The binder covered a surface where the end of a helix runs into a loop rich in glycine, cysteine and proline. That surface belongs to an endonuclease VII domain-containing protein from Streptomyces, and the binder was an antibody Fv. All structures were predicted, and every binding outcome came from scoring their interfaces, not from measurement.

Target sequence: MHLYKITPEQYSQLLEAQGGVCAICGRPPEERKRLAVDHCHSTHVVRALLCTACNLTVGRYERYHEAVAAYLAAYGSGNPLLKP

Starting design: VH: DVQLQESGPSLVKPSQTLSLTCSVTGDSVTVYAWSWIRKFPGNRLEYMGYVLPFGVTRYNPSLKSRISITRDTSKNQYYLDLNSVTTEDTATYYCANKMGSYWGQGTLVTVSA VL: DIVLTQSPATLSVTPGNSVSLSCRASQSVSNYFHWYQQKSHESPRLLIKYASTLQSGIPSRFRGRGRGTRFRLSINSVETEDFGMYFCQQDKTGLATFGGGTKLEIK

Predicted starting complex, target first:
Amino acid sequence: MHLYKITPEQYSQLLEAQGGVCAICGRPPEERKRLAVDHCHSTHVVRALLCTACNLTVGRYERYHEAVAAYLAAYGSGNPLLKP
Amino acid sequence: DVQLQESGPSLVKPSQTLSLTCSVTGDSVTVYAWSWIRKFPGNRLEYMGYVLPFGVTRYNPSLKSRISITRDTSKNQYYLDLNSVTTEDTATYYCANKMGSYWGQGTLVTVSA
Amino acid sequence: DIVLTQSPATLSVTPGNSVSLSCRASQSVSNYFHWYQQKSHESPRLLIKYASTLQSGIPSRFRGRGRGTRFRLSINSVETEDFGMYFCQQDKTGLATFGGGTKLEIK
């Protein structure tokens, strides 16, 4: 088992605080699944409970956010190679 | 121990905005998802909306743009604003955490001319 | 919206007897289903989370069962403090909704 160790009581406290839903999108977990414990990979601090999709989104954002920002700035008004 | 207390007017005139405060003690208002729930005459409960710890809100579609739920971390409070009230908004209003473990005592608000 | 239909609307019982309250959902809510009690002049009190999980401080005579669309709350050997309103709630999709309630009253 390779998830960050929080006690069942700590998990329940986080879930209670978040209202039983993913901390980001506000959706409950899918049937028969639990929200994942999100943590910072470099500091190991536990942040919140997330659904799978939001957990992946945070991971991708942490890795790529500067590149995504540059991409949107470059092409937000369309690709200059595509003239009408 | 987390404790909640509603405050605000007990009488509001039609077309006005109903504004209520929930004072939170025992923990920071930013820790929990918070809700407003109301009970109409005749014992019908309606979930009005909530705010998540990150600040995202969700509102009952029947209340559409009339409702707003906000927080003030410096006062450790969260608020309900309900615009353009009618007599059908007469109810006992409760603040609660979203999971339902902590509830205020409730405050009766009458909407009357 | 998911409609919760509680039955019966009123249930009269002599203290010491056992009762069962029903709640039906218009579509599956899995186990995202909860029971509340509300006595006169009090706030709602959460009895059971996730269909069957008894909350701290709630007497063991309360028991919840069900999954999907059909749920029951049982009270074994009703006591005088148990009289009042009982509401079911779902929070699987959208905003939470409540059932119309069952009034438990002394026979």

Numbering runs sequentially along each chain, not by an antibody scheme.

Step 1 made the light-chain mutation Y32R in CDR-L1, where tyrosine had rested against target P28 and P29 and hydrogen-bonded to the P29 backbone. Predicted binding improved, and this design became the current lead. The arginine bonded to the backbone of target G20 instead, while heavy-chain K98 gained contact with target V21 and some heavy-chain contacts with target E16 and G20 disappeared. A long, flexible hydrogen-bond donor may have suited the accessible backbone of this glycine-rich turn.

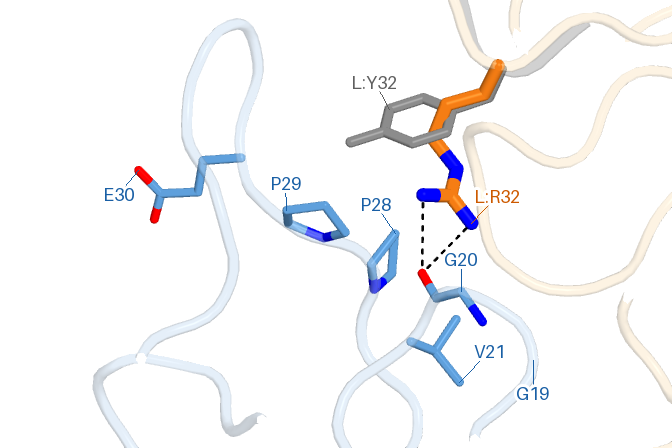
Light-chain Y32R beside target G20, P28 and P29, with the old side chain gray, the new one orange and target residues blue. Each close-up shows one of several predicted models, with close polar atoms joined by dashes; the text counts only contacts that most of the models share.

Step 2 tried light-chain K49R, at a framework lysine that only grazed target E16 in the current lead. Predicted binding was essentially unchanged, so lysine stayed. Arginine formed a salt bridge with target E16, and heavy-chain N97 regained a hydrogen bond to it, yet the added contacts brought no clear benefit.

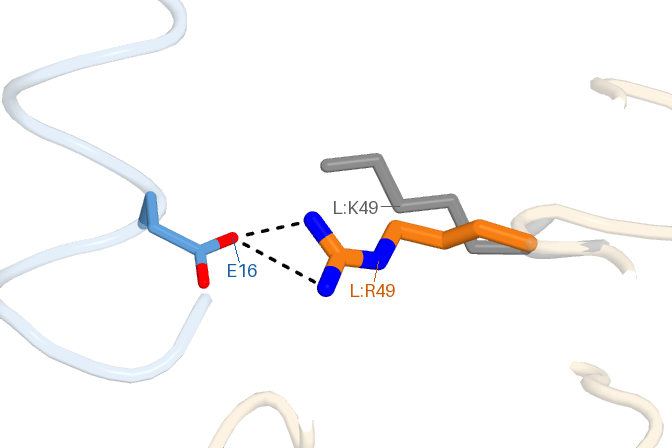
Light-chain K49R beside target E16.

Step 3 introduced heavy-chain K98E in CDR-H3. The lysine had hydrogen-bonded to the backbone of target G19 and lain against G19 and V21. A large predicted loss followed, and the mutation was dropped. The variant could not be placed reliably, leaving its contacts unknown. Glutamate is shorter and cannot normally donate a hydrogen bond to a backbone carbonyl, so it probably removed an anchor.

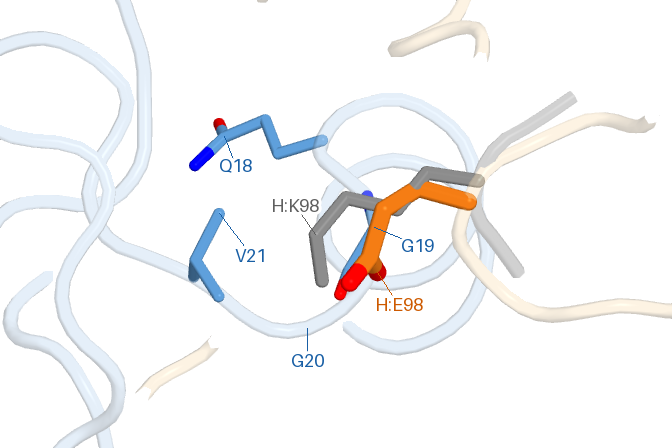
Heavy-chain K98E with target Q18 through V21.

Step 4 combined heavy-chain V31Y, Y32W and A33Q in CDR-H1 with L52R in CDR-H2. The valine had brushed target A17, the tyrosine had packed against it, and the alanine had shared a backbone hydrogen bond with it while touching target Q18. The leucine had skimmed target Q18 and V21 through G26. The variant was far inferior by the score and was discarded. No dependable binding arrangement emerged. Four larger side chains may have crowded the helix end, though none could be blamed individually.

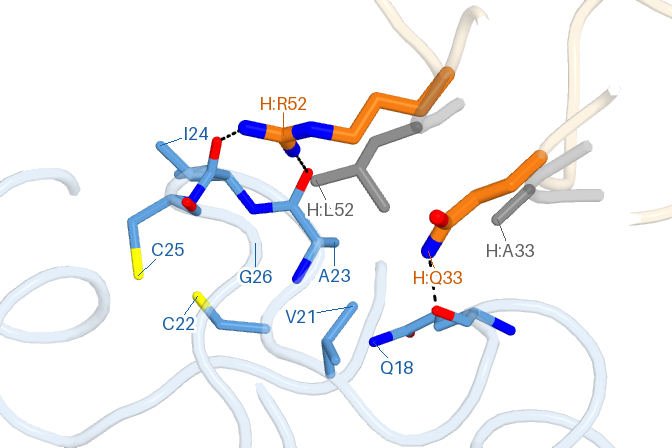
Heavy-chain L52R and A33Q with target Q18 and V21 through G26.

Step 5 made heavy-chain T57S, at a CDR-H2 position with no consistent target contact. Predicted affinity was lower, and threonine was kept. Serine made no steady contact either, but heavy-chain Y50 and L52 reached target G26, and heavy-chain R58 approached the similarly charged target R27. Repulsion was possible, but the contacts did not clearly explain the loss.

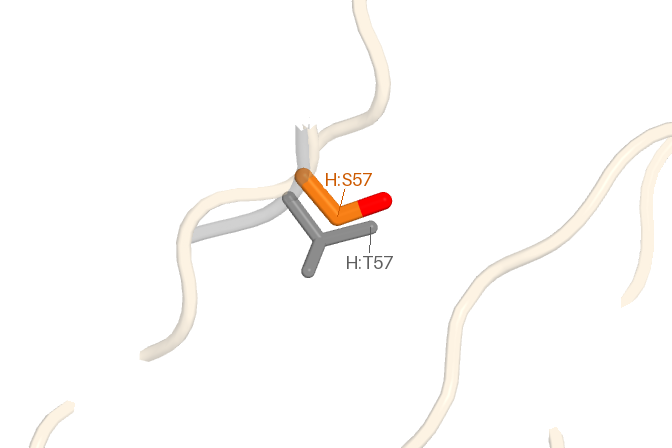
Heavy-chain T57S, with no target residue near enough to draw.

Step 6 joined heavy-chain A33G, L52Q and R58K with light-chain Y50T in CDR-L2. The alanine had engaged target A17 and Q18, the leucine and arginine had lightly met the target loop, and the tyrosine had grazed target L15 and G20. Predicted binding was greatly reduced, and the current lead stood. The complex was too uncertain to interpret, although glycine may have loosened the backbone that paired with target A17.

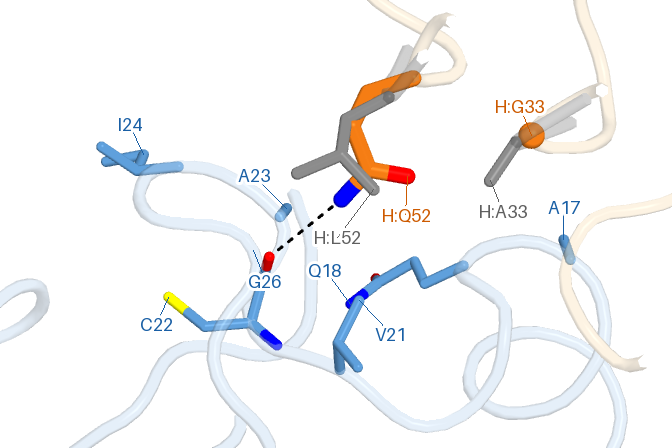
Heavy-chain L52Q and A33G near target A17, Q18, V21 and I24.

Step 7 paired heavy-chain Y50K with light-chain Y50H. The first tyrosine had made glancing contact with target G26, the second with target L15 and G20. Predicted affinity was much lower, and neither mutation was retained. No trustworthy placement was found. The rings may have helped shape the binding site despite touching the target so lightly.

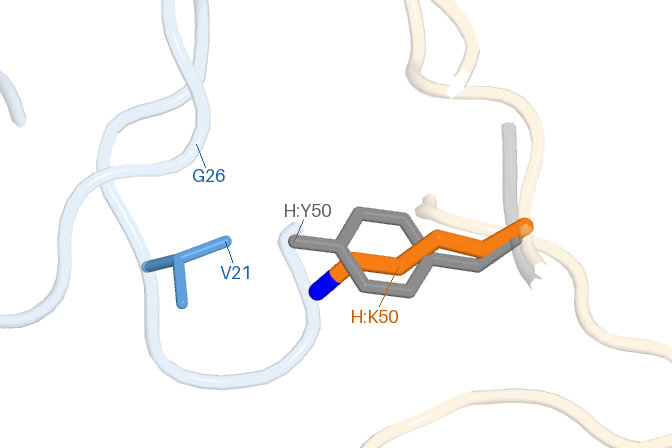
Heavy-chain Y50K, laid onto the earlier design's pose, near target V21 and G26.

Step 8 tested light-chain K92W in CDR-L3, where lysine had just reached target P28. The result was a predicted loss, so lysine remained. Tryptophan lay against target P28, E30 and E31, and heavy-chain Y32 and N97 regained contact with target E16. Giving up a positive charge near two glutamates may have cost more than the packing returned.

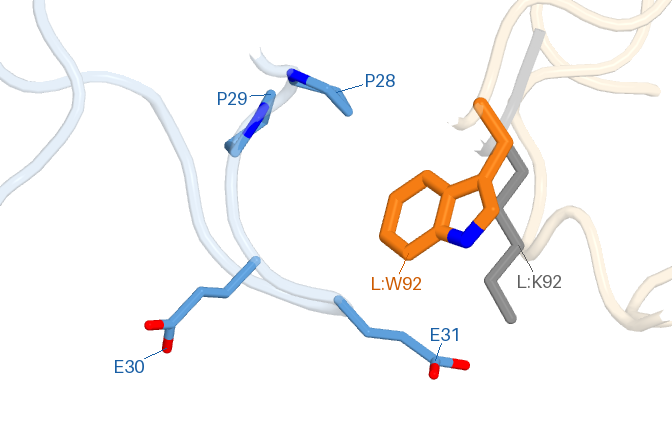
Light-chain K92W with target P28 through E31.

Step 9 coupled light-chain R32S and K92R, replacing the arginine bonded to target G20 and the lysine near target P28. Predicted binding held about level, and the current lead was kept. Serine had no lasting contact, while the new arginine bonded to the backbone of target P29 and heavy-chain N97 bonded to target E16. One backbone hydrogen bond may have compensated for another.

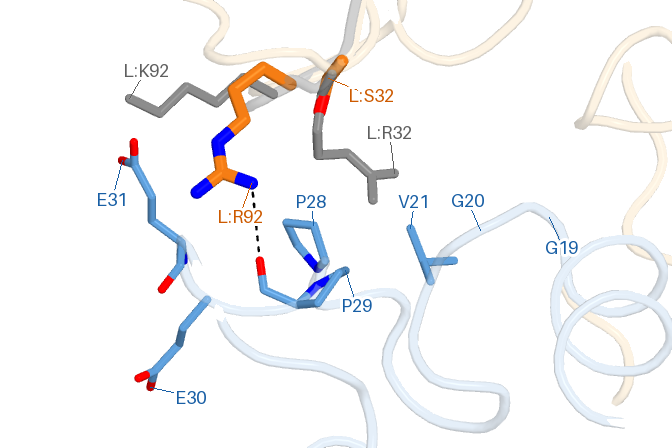
Light-chain K92R and R32S with target G19 through V21 and P28 through E31.

Step 10 brought together heavy-chain S101G in CDR-H3 and light-chain Y50V. The serine had hydrogen-bonded to target E16, and the tyrosine had brushed target L15 and G20. This pair was inferior by the score and was set aside. Neither replacement kept steady contact, suggesting that the smaller residues no longer reached the target, though their separate costs were unknown.

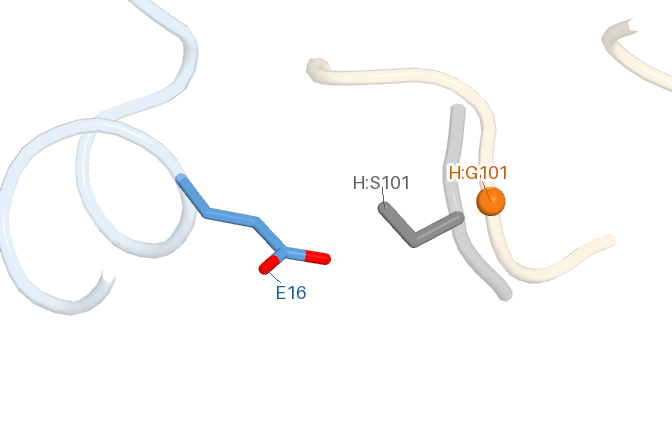
Heavy-chain S101G beside target E16.

Step 11 made heavy-chain Y32E and S101Y, at residues that had respectively packed against target A17 and bonded to target E16. Predicted binding fell sharply, and both were dropped. Yet the glutamate still touched target A17, and the new tyrosine both bonded to and lay against target E16. Like charges may have outweighed these contacts, since the new glutamate sat near the acidic helix end and heavy-chain R58 approached target R27.

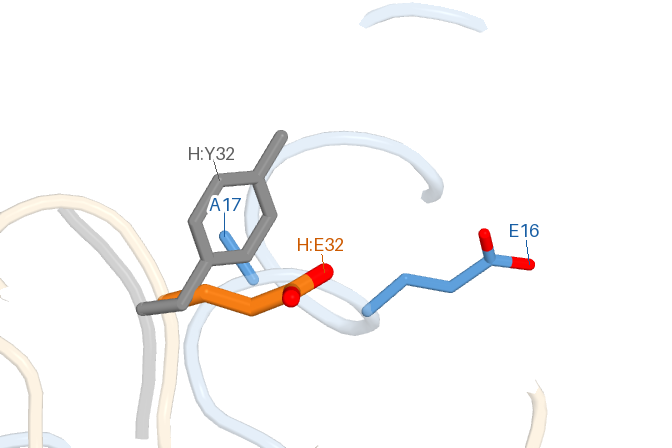
Heavy-chain Y32E beside target E16 and A17.

Step 12 combined heavy-chain L52I with light-chain T93D in CDR-L3. The leucine had only skimmed the target loop, and the threonine had no regular contact. Predicted affinity was higher, and both mutations entered the current lead. Isoleucine settled against target I24 and G26, while aspartate grazed target P28. Heavy-chain Y50 bonded to the target G26 backbone, heavy-chain R58 packed against target R27 despite their like charges, and heavy-chain F54 lost contact with target A23. Isoleucine, which branches closer to the backbone, may have fitted the loop better, but its contribution was not isolated.

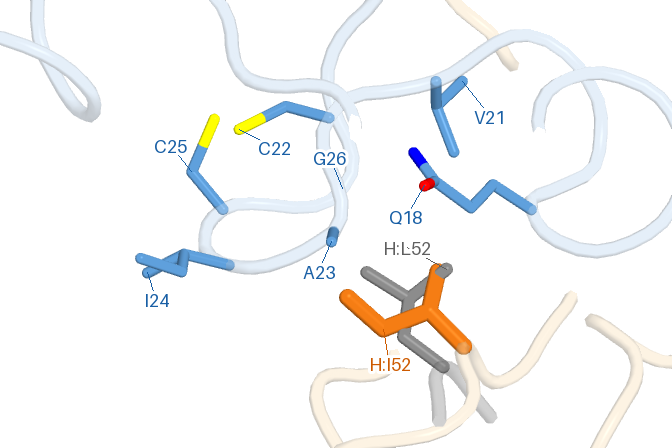
Heavy-chain L52I with target Q18 and V21 through G26.

Step 13 tried heavy-chain Y32K with light-chain S30G in CDR-L1. In the current lead, the tyrosine lay against target E16 and A17, and the serine against target E31. Predicted binding was reduced, so neither was adopted. Lysine kept only the target A17 contact, glycine scarcely reached target E31, and heavy-chain N97 and S101 lost their bonds to target E16. Thinner contact at both ends of the site was a plausible cause.

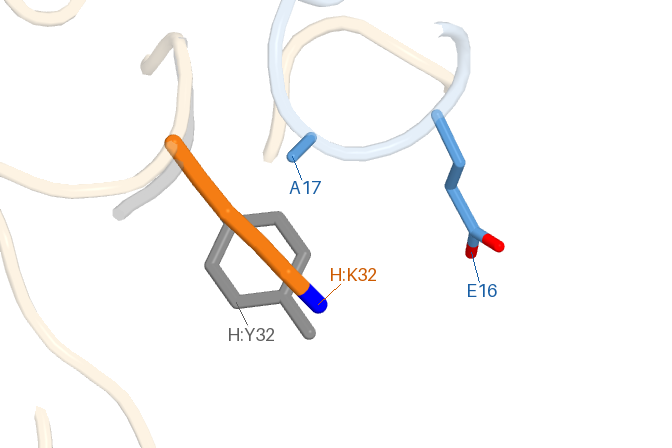
Heavy-chain Y32K beside target E16 and A17.

Step 14 introduced heavy-chain V31F, A33T, K98G and S101N. The valine had grazed target A17 and the alanine had bonded to its backbone, while the lysine had held target G19 and V21 and the serine had bonded to target E16. The set gave a predicted loss and was discarded. Phenylalanine, threonine and asparagine preserved their predecessors' contacts, and threonine added a bond to the target Q18 backbone. Glycine, however, hardly touched target G19, and heavy-chain N97 lost its bond to target E16. Given step 3, removing the lysine was a likely contributor.

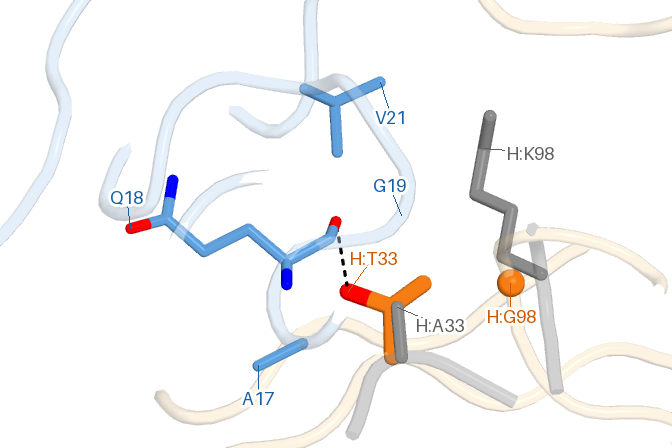
Heavy-chain A33T and K98G with target A17, Q18, G19 and V21.

Step 15 combined heavy-chain Y32Q and P53E with light-chain Y50W and Q55H. The heavy-chain tyrosine had rested on target E16 and A17, and the light-chain tyrosine on target L15, while the other two residues had no steady contact. There was a predicted gain, and all four joined the current lead. The new glutamine packed against target A17 and took over the backbone hydrogen bond from heavy-chain A33. Tryptophan spanned target L15 and G20, while the glutamate and histidine made no steady contact. Light-chain K49 packed against target E16, which lost its bonds to heavy-chain N97 and S101. The broader ring and neutral glutamine probably helped, but no single mutation could be credited.

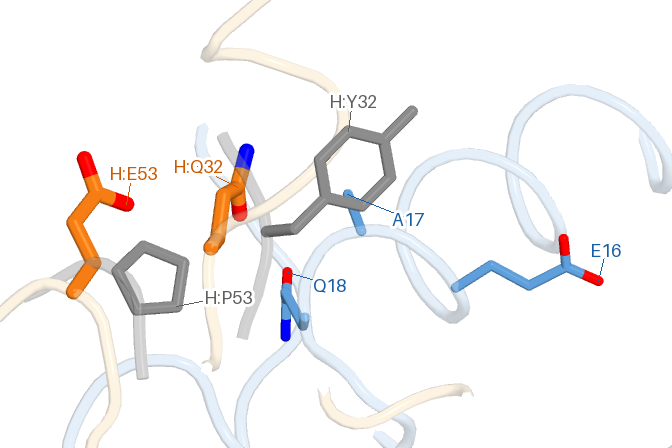
Heavy-chain Y32Q and P53E with target E16, A17 and Q18.

That design was the best overall, carrying heavy-chain Y32Q, L52I and P53E and light-chain Y32R, Y50W, Q55H and T93D. It was far superior to the start by the score, and its interface was predicted with moderate confidence.

Final design: VH: DVQLQESGPSLVKPSQTLSLTCSVTGDSVTVQAWSWIRKFPGNRLEYMGYVIEFGVTRYNPSLKSRISITRDTSKNQYYLDLNSVTTEDTATYYCANKMGSYWGQGTLVTVSA VL: DIVLTQSPATLSVTPGNSVSLSCRASQSVSNRFHWYQQKSHESPRLLIKWASTLHSGIPSRFRGRGRGTRFRLSINSVETEDFGMYFCQQDKDGLATFGGGTKLEIK

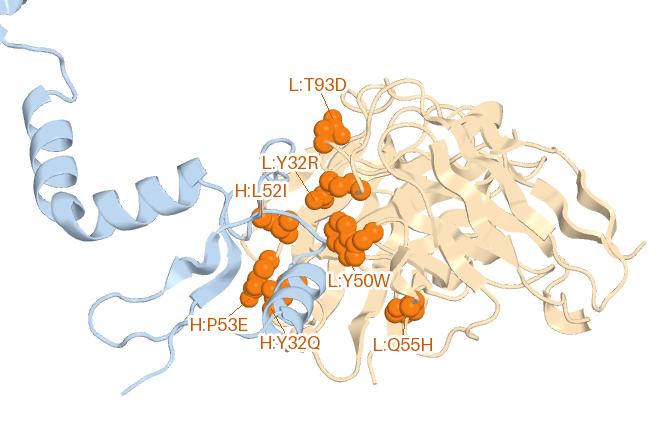
The final complex, with the target pale blue, the binder pale orange and side chains that differ from the start as orange spheres.

The predictions favored a binder that offered hydrogen bonds to the target's exposed backbone: heavy-chain K98 to target G19, light-chain R32 to target G20, heavy-chain Y50 to target G26, and the CDR-H1 backbone to target A17. Around these, they favored isoleucine at heavy-chain 52 against target I24 and G26, a large aromatic at light-chain 50 over target L15, and a neutral residue at heavy-chain 32, although these preferences came from combined mutations. Heavy-chain V56 and M99 supplied further packing, and positive side chains at light-chain 49 and 92 formed salt bridges with target E16 and E31, respectively.

The clearest things to avoid were an acid at heavy-chain 98, tryptophan at light-chain 92 and even the modest change to serine at heavy-chain 57. Predicted losses also accompanied bulkier CDR-H1 residues, a charge at heavy-chain 32 and smaller side chains at position 50 of either chain. Extra contacts alone did not reliably raise predicted affinity.